The starting design was a nanobody of 116 residues, modelled against a DUF4138 domain-containing protein from Salegentibacter. Every structure and outcome described here was computed, not measured.

Target sequence: MKTLCQIFIFTPFFLLGQEVYYSPFTETYPNIYRSEFEKINRRIVFEPNDVTIVTETQHGKDIEILNIRETRYMDDRLIILCQNRSKRKITIALPEEHEELLYIDYYYRSPTTNKKIQLRFHIEEMRLDPDEPIKTGNI

Starting nanobody: QVQLVESGGGLVRTGGSLRLSCAASGSISRKDPFKWYRQAPGLQREWIATIYTSTKVEYASSVEGRFTGSRENEETVYLYLNNLEPEDTAVYYCEVLVLREEEIYWGQGTQVTVSS

Predicted complex (target, then binder):
Amino acid sequence: MKTLCQIFIFTPFFLLGQEVYYSPFTETYPNIYRSEFEKINRRIVFEPNDVTIVTETQHGKDIEILNIRETRYMDDRLIILCQNRSKRKITIALPEEHEELLYIDYYYRSPTTNKKIQLRFHIEEMRLDPDEPIKTGNI
Amino acid sequence: QVQLVESGGGLVRTGGSLRLSCAASGSISRKDPFKWYRQAPGLQREWIATIYTSTKVEYASSVEGRFTGSRENEETVYLYLNNLEPEDTAVYYCEVLVLREEEIYWGQGTQVTVSS
């Protein structure tokens, strides 16, 4: 086990500065089979006031900055109510874990169907970045 | 490279129970989720359960309450099939998502046959 001065099992991100997660796979819900993993490289950066999602696409990097409006604890989950630059509502949900974070859920409403869509970002790695925030930089 | 081997299938009467096992060889971490699927003849493969940890398992509504998934360690998961019915007859497959390799591996399947 690696011992660090800043060992965190699970911590509300808006209180502790930057935490960075890497996700190589995304599941999309609703899916009649719940079996469609998409290989999509993402970094999810949590900061006191923002969640930044950097997605590698075939056309380059897509950067989405979500302003945190409210944080709730319910049903053993941390719920982060966010708004993007277009003022659309985005909800981020994380399990309240005693262990490593397994996934991050991202909820939005489809603009065409008004149905709630869930993305699940499977987390391979967590880092505490002591150097500088990745919020605005290229990855 | 990861190989998955399912076992524990067989012939069982209606109302019976079976335990399926999936054992992985290779480098599997505790963060790598396993899934169970089944495929009956002439039908599309159906998701049954996703196993993250010994206490975090998600189920399809068609089997919730009858099937139980569990994880013994990083490399081994189980699926307990209870109150089996003829409609549960299928080949059962396990799948693992290996995050570090960014790869998905499947087993060869194990046959479950439920007689009336």

Residues are numbered sequentially along each chain, not by an antibody scheme. The nanobody lay across strands and adjoining loops of the target. In CDR3, Leu97, Leu99 and Ile104 covered a patch formed by target Pro24, Phe25, Phe37 and His122, while Glu102 paired with target Lys39. In CDR2, Tyr52 and Lys56 rested against target Tyr103, and Glu58 formed a salt bridge with target Arg120. CDR1 supplied positive charges: Arg30 met target Glu100, Lys31 reached target Glu124, and Lys35 paired with target Glu27. Framework residues touched the target from Tyr33 to Ser35.

Each round made replacements in the best design so far, called the parent, and was judged against it.

Round 1 combined Y52L and L99V, and predicted affinity decreased. Tyr52 had lain against target Leu102, Tyr103 and His122 and hydrogen-bonded to Arg120; leucine kept only the Tyr103 contact. Val99 still reached target Pro24 and Glu124, although the binder's Glu102 now sat near the like-charged Glu124. Losing the tyrosine's interactions was a plausible cause, but neither replacement was isolated.

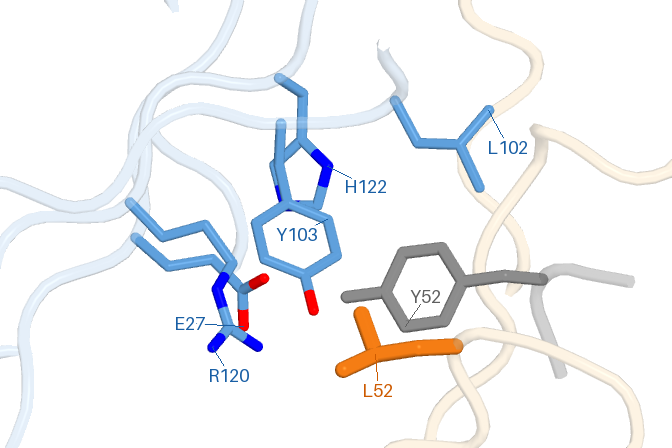
Y52L beside target Leu102, Tyr103, Arg120 and His122, with the old side chain gray, the new one orange and target residues blue. Dashes in these pictures mark polar contacts in a single prediction; the description keeps to bonds found in a majority of the models.

In round 2, K56F with L99I was strongly disfavored by the calculation. Lys56 had touched target Tyr103, and Leu99 target Pro24 and Glu124. The variant could not be placed reliably on the target, leaving no new contacts to interpret.

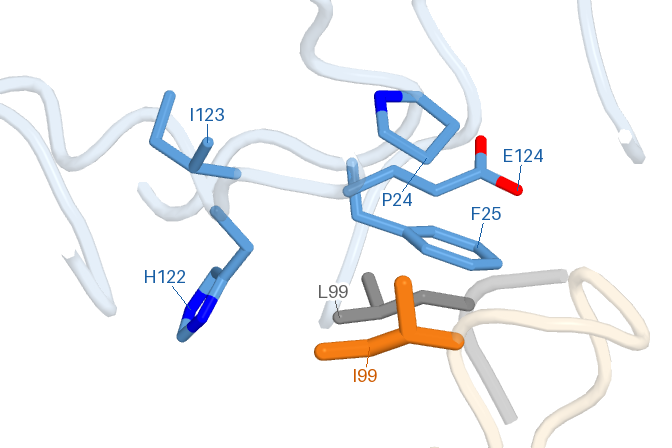
L99I near target Pro24, Phe25, His122 and Glu124.

Round 3 tested K56F alone, which lowered predicted affinity. Phenylalanine lay against target Tyr103 as lysine had, without finding further partners. Elsewhere, Leu99 gained contact with target His122 and framework Tyr37 left target Ser35. In this parent, the ring apparently offered nothing to make up for removing the lysine.

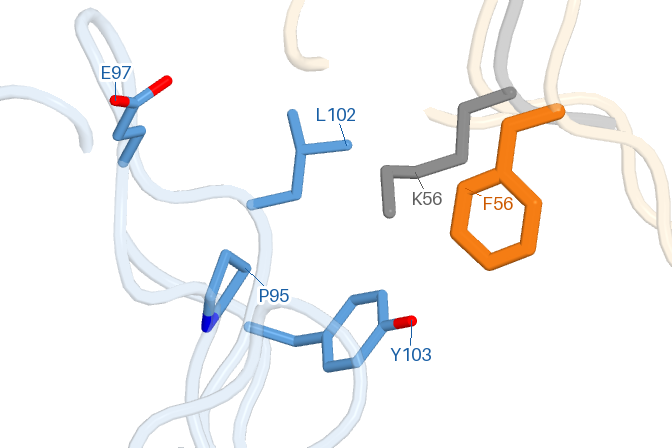
K56F with target Pro95, Glu97, Leu102 and Tyr103.

E95V and L99P followed in round 4, and the calculation disfavored them. Binder position 95 only grazed target Phe37 with either residue. Proline retained just a faint touch where Leu99 had met target Pro24 and Glu124. Lys31 also lost its hydrogen bonds to the target backbone at Ile123 and Glu124, and Tyr52 left target His122. Proline's short, rigid ring may have loosened this whole edge.

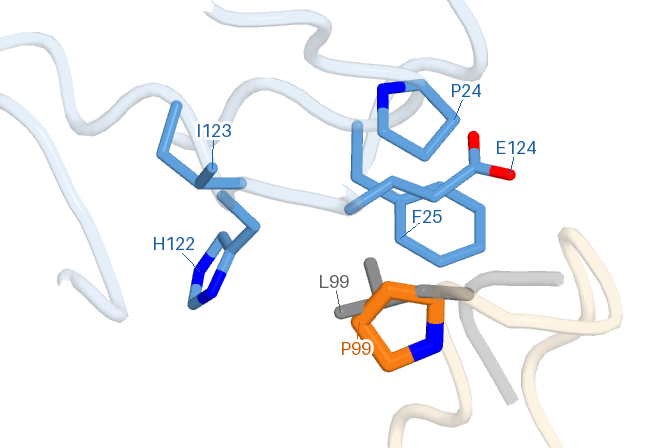
L99P near target Pro24, Phe25, Ile123 and Glu124.

With R30Y in round 5, predicted affinity fell. Arginine's salt bridge to target Glu100 gave way to a hydrogen bond and side-chain contact, and Tyr52 lost touch with target Leu102. A neutral ring seemed an incomplete substitute for the charge pair.

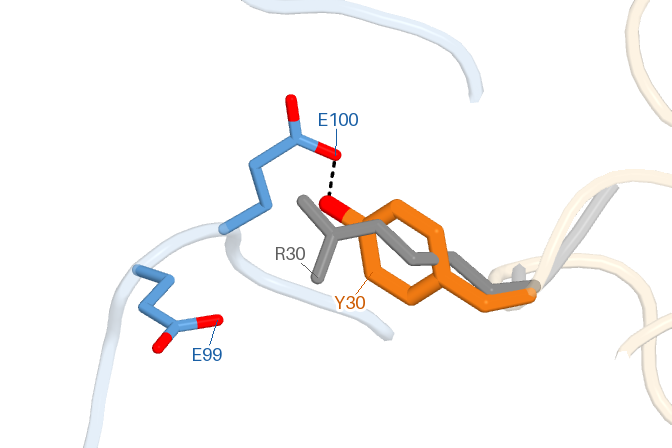
R30Y beside target Glu99 and Glu100.

Round 6 brought together R30H, K56F and E102A, and predicted affinity increased. His30 hydrogen-bonded to target Glu100 in place of the salt bridge. Phe56 now nestled among target Pro95, Glu97, Leu102 and Tyr103, and Glu58 gained a hydrogen bond to that tyrosine. Ala102 gave up glutamate's contacts with target Tyr22 and Pro24 and its salt bridge to Lys39, but stayed against Phe25 and Lys39 and kept the backbone hydrogen bond.

Broader burial of Phe56 may have helped, as may removing an acid near target Glu124. Since K56F alone had been disfavored, the credit belonged to the combination. All three replacements were carried forward.

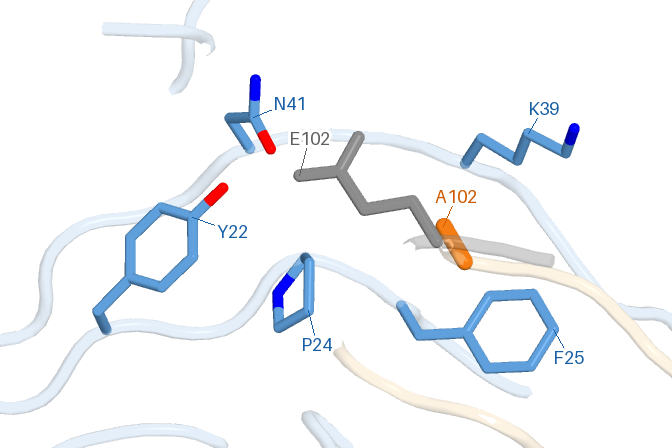
E102A with target Tyr22, Pro24, Phe25 and Lys39.

Round 7 introduced Y52S, and predicted affinity dropped sharply. No dependable binding arrangement emerged. Serine has a hydroxyl, but is probably too short to reach target Arg120 or to cover Leu102 and Tyr103 as the ring had.

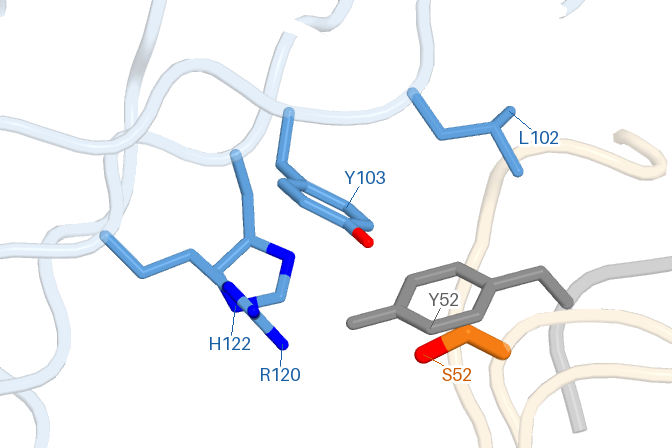
Y52S near target Leu102, Tyr103, Arg120 and His122.

In round 8, the calculation favored L99I. In this parent, leucine contacted target Phe25, His122 and Glu124; isoleucine kept these and added Pro24. Its branched shape apparently fitted the patch better, even though Lys31 lost a hydrogen bond to the backbone of target Ile123, and Ala102 lost its backbone bond to target Lys39. Ile99 joined the parent. The same replacement had been part of the disfavored pair in round 2, a sign that its value depended on the surrounding sequence.

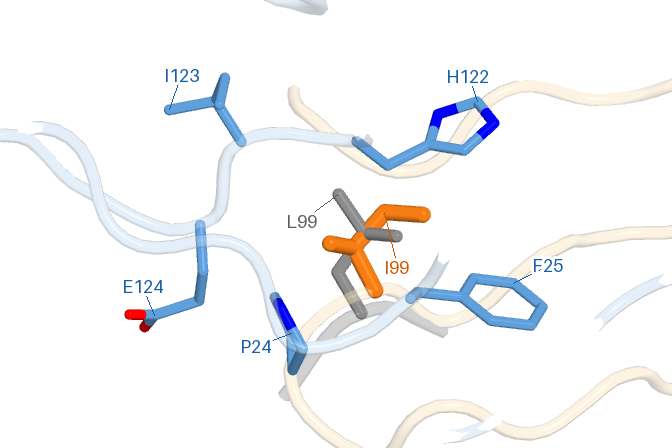
L99I among target Pro24, Phe25, His122 and Glu124.

Y52D, in round 9, was heavily disfavored by the calculation, and the complex could not be modelled with confidence. Aspartate might in principle pair with target Arg120, but it replaced a broad ring with a short, charged group next to target Leu102 and Tyr103, probably a poor environment for it.

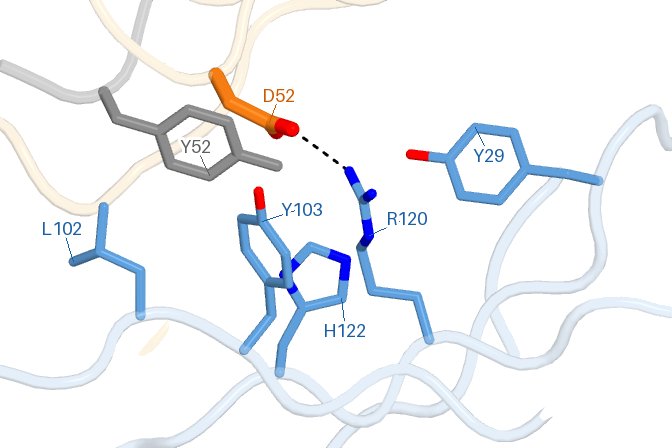
Y52D near target Leu102, Tyr103 and Arg120.

Round 10 made K35S, with a large decrease in predicted affinity. The salt bridge to target Glu27 disappeared, and serine found no lasting partner. Leu97 also lost target Phe37, and Ile99 lost target Phe25. The long lysine thus seemed both to satisfy an acid and to help hold CDR3 over the aromatic patch.

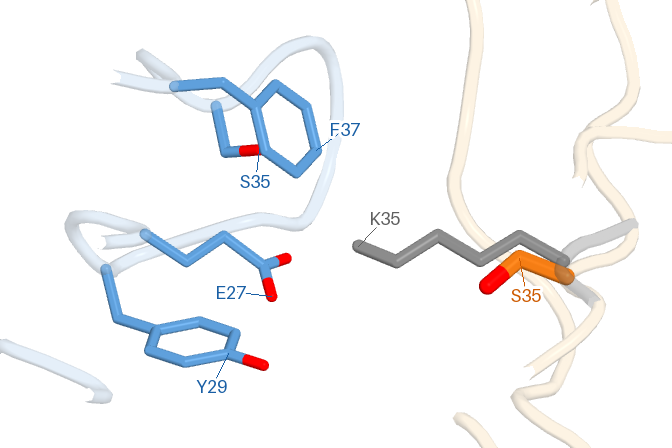
K35S with target Glu27, Tyr29, Ser35 and Phe37.

Round 11 paired T53V with A102D, and predicted affinity fell steeply. Thr53 had only skimmed target Leu102, while the binder's Ala102 rested against target Phe25 and Lys39. The variant's position was too uncertain to read contacts from. An acid beside Phe25 may have been costly, but the starting design had accommodated glutamate there, and the valine could also have been responsible.

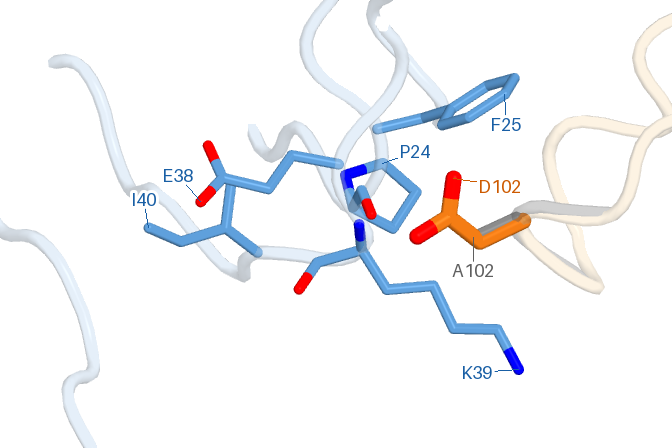
A102D laid onto the parent's pose, near target Pro24, Phe25 and Lys39.

The calculation strongly disfavored L97D in round 12 and found no reliable placement for it. Leu97 had sat against target Phe25 and Phe37. Aspartate would remove that hydrophobic contact and put a negative charge near target Glu27, a likely double penalty.

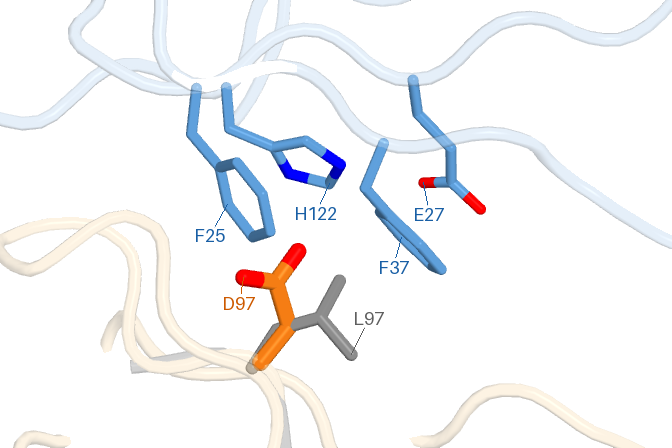
L97D laid onto the parent's pose, among target Phe25, Glu27, Phe37 and His122.

Round 13 combined E95Q and V98L, and predicted affinity rose. Gln95 brushed target Phe37 just as glutamate had, and Leu98 lightly touched target Phe25, where valine had made no persistent contact. These small differences did not explain the gain. Removing a negative charge or changing the loop's preferred shape were possibilities. Both replacements passed into the parent.

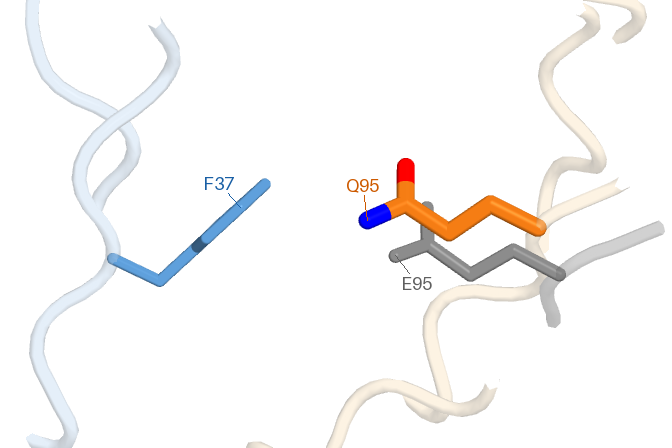
E95Q beside target Phe37.

In round 14, F56Y, E58S and R100L together greatly reduced predicted affinity, and no trustworthy complex resulted. Phe56 had contacted target Pro95, Leu102 and Tyr103, Glu58 had bonded to target Tyr103 and Arg120, and the binder's Arg100 had lain against target Glu124. Removing charges that complemented the target was a reasonable suspect, though the effects could not be separated.

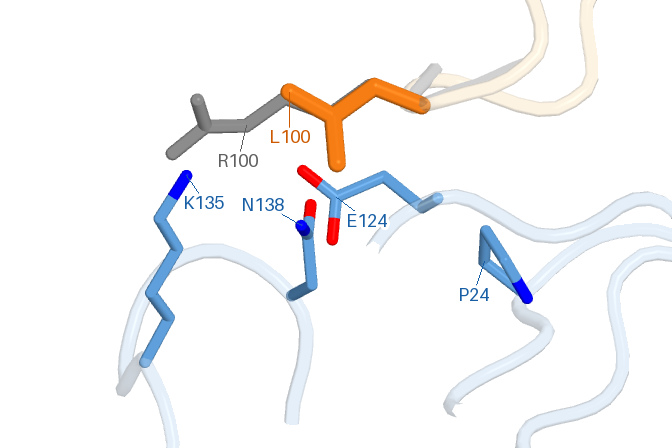
R100L laid onto the parent's pose, near target Pro24, Glu124, Lys135 and Asn138.

Round 15 tried Y52F with R100E, which the calculation markedly disfavored. The binding arrangement was again unresolved. Phenylalanine lacks the hydroxyl with which Tyr52 could bond to target Arg120, and glutamate would bring a like charge toward target Glu124. Either change might have accounted for the loss.

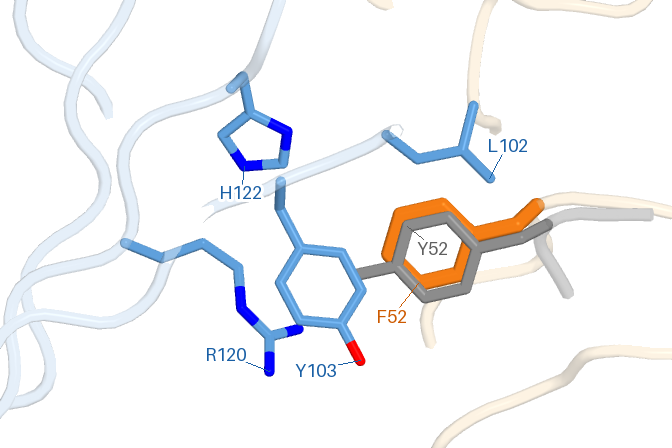
Y52F near target Leu102, Tyr103, Arg120 and His122.

K31G, L98F and I99S made up round 16, and predicted affinity decreased substantially, with no credible placement. Glycine removed a lysine that had paired with target Glu100 and bonded to the backbone of Glu124. Serine removed hydrophobic cover from target Pro24, Phe25 and His122, while Phe98 added bulk at a position only grazing Phe25. The blame could not be divided among them.

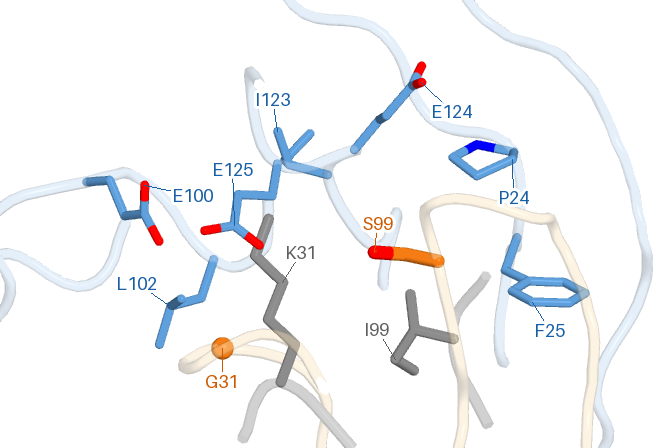
I99S and K31G with target Pro24, Phe25, Glu100 and Glu124.

For Y52P with L98I in round 17, the calculation returned a large drop in predicted affinity and left the complex ill-defined. Proline could hardly reproduce tyrosine's contacts with target Leu102, Tyr103 and Arg120, whereas the leucine being replaced had only a marginal contact with target Phe25.

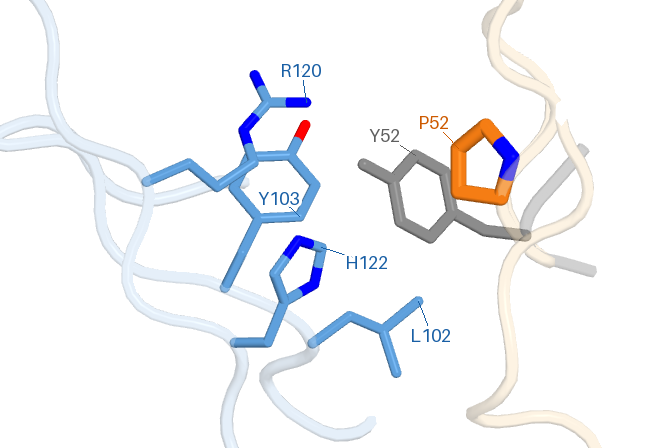
Y52P near target Leu102, Tyr103, Arg120 and His122.

Round 18 took Y52P alone, and predicted affinity decreased. Proline merely brushed target Leu102 and lost the contacts with Tyr103 and Arg120. Phe56 also came away from target Leu102 and Tyr103, and Glu58 lost its hydrogen bond to Tyr103, suggesting that Tyr52 supported its CDR2 neighbors. The loss was milder than in round 17, so L98I probably contributed there.

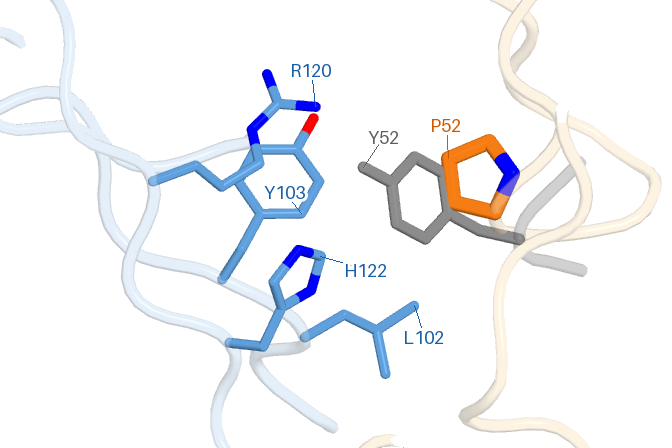
Y52P with target Leu102, Tyr103, Arg120 and His122.

The best design overall came from round 13 and carried R30H, K56F, E95Q, V98L, L99I and E102A. Its predicted affinity was far higher than that of the starting design, and its interface was modelled with confidence.

Final nanobody: QVQLVESGGGLVRTGGSLRLSCAASGSISHKDPFKWYRQAPGLQREWIATIYTSTFVEYASSVEGRFTGSRENEETVYLYLNNLEPEDTAVYYCQVLLIREAEIYWGQGTQVTVSS

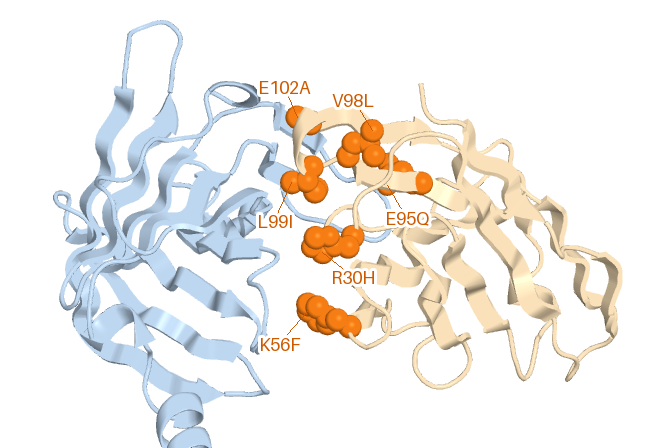
The final complex, with the target pale blue, the binder pale orange and side chains that differ from the start as orange spheres.

For this target, the predictions favor hydrophobic cover of two patches, flanked by matching charges. Over target Pro24, Phe25, Phe37 and His122, the binder was best served by aliphatic side chains: Leu97, Ile99 and Ile104, with a small Ala102 alongside. At target Leu102 and Tyr103, the calculation preferred Tyr52, which offered both a ring and a hydrogen bond to target Arg120. Phe56 extended that cover to target Pro95, but was favored only in combination.

Among the charges, the clearest predicted need was Lys35 opposite target Glu27. The best design also kept Lys31 and Arg100 toward target Glu100 and Glu124, and Glu58 opposite target Arg120, although these were changed only in groups. His30 sufficed as a hydrogen-bond partner for target Glu100, and Gln95 with Leu98 was favored at the margin.

The predictions argue against shrinking binder residue 52 or 35, placing an acid at 52 or 97 and, less certainly, using proline or serine at 99 or an acid at 100 or 102. They also favor retesting a replacement when the parent changes, since K56F and L99I were disfavored together in the starting design yet both belonged to the best one.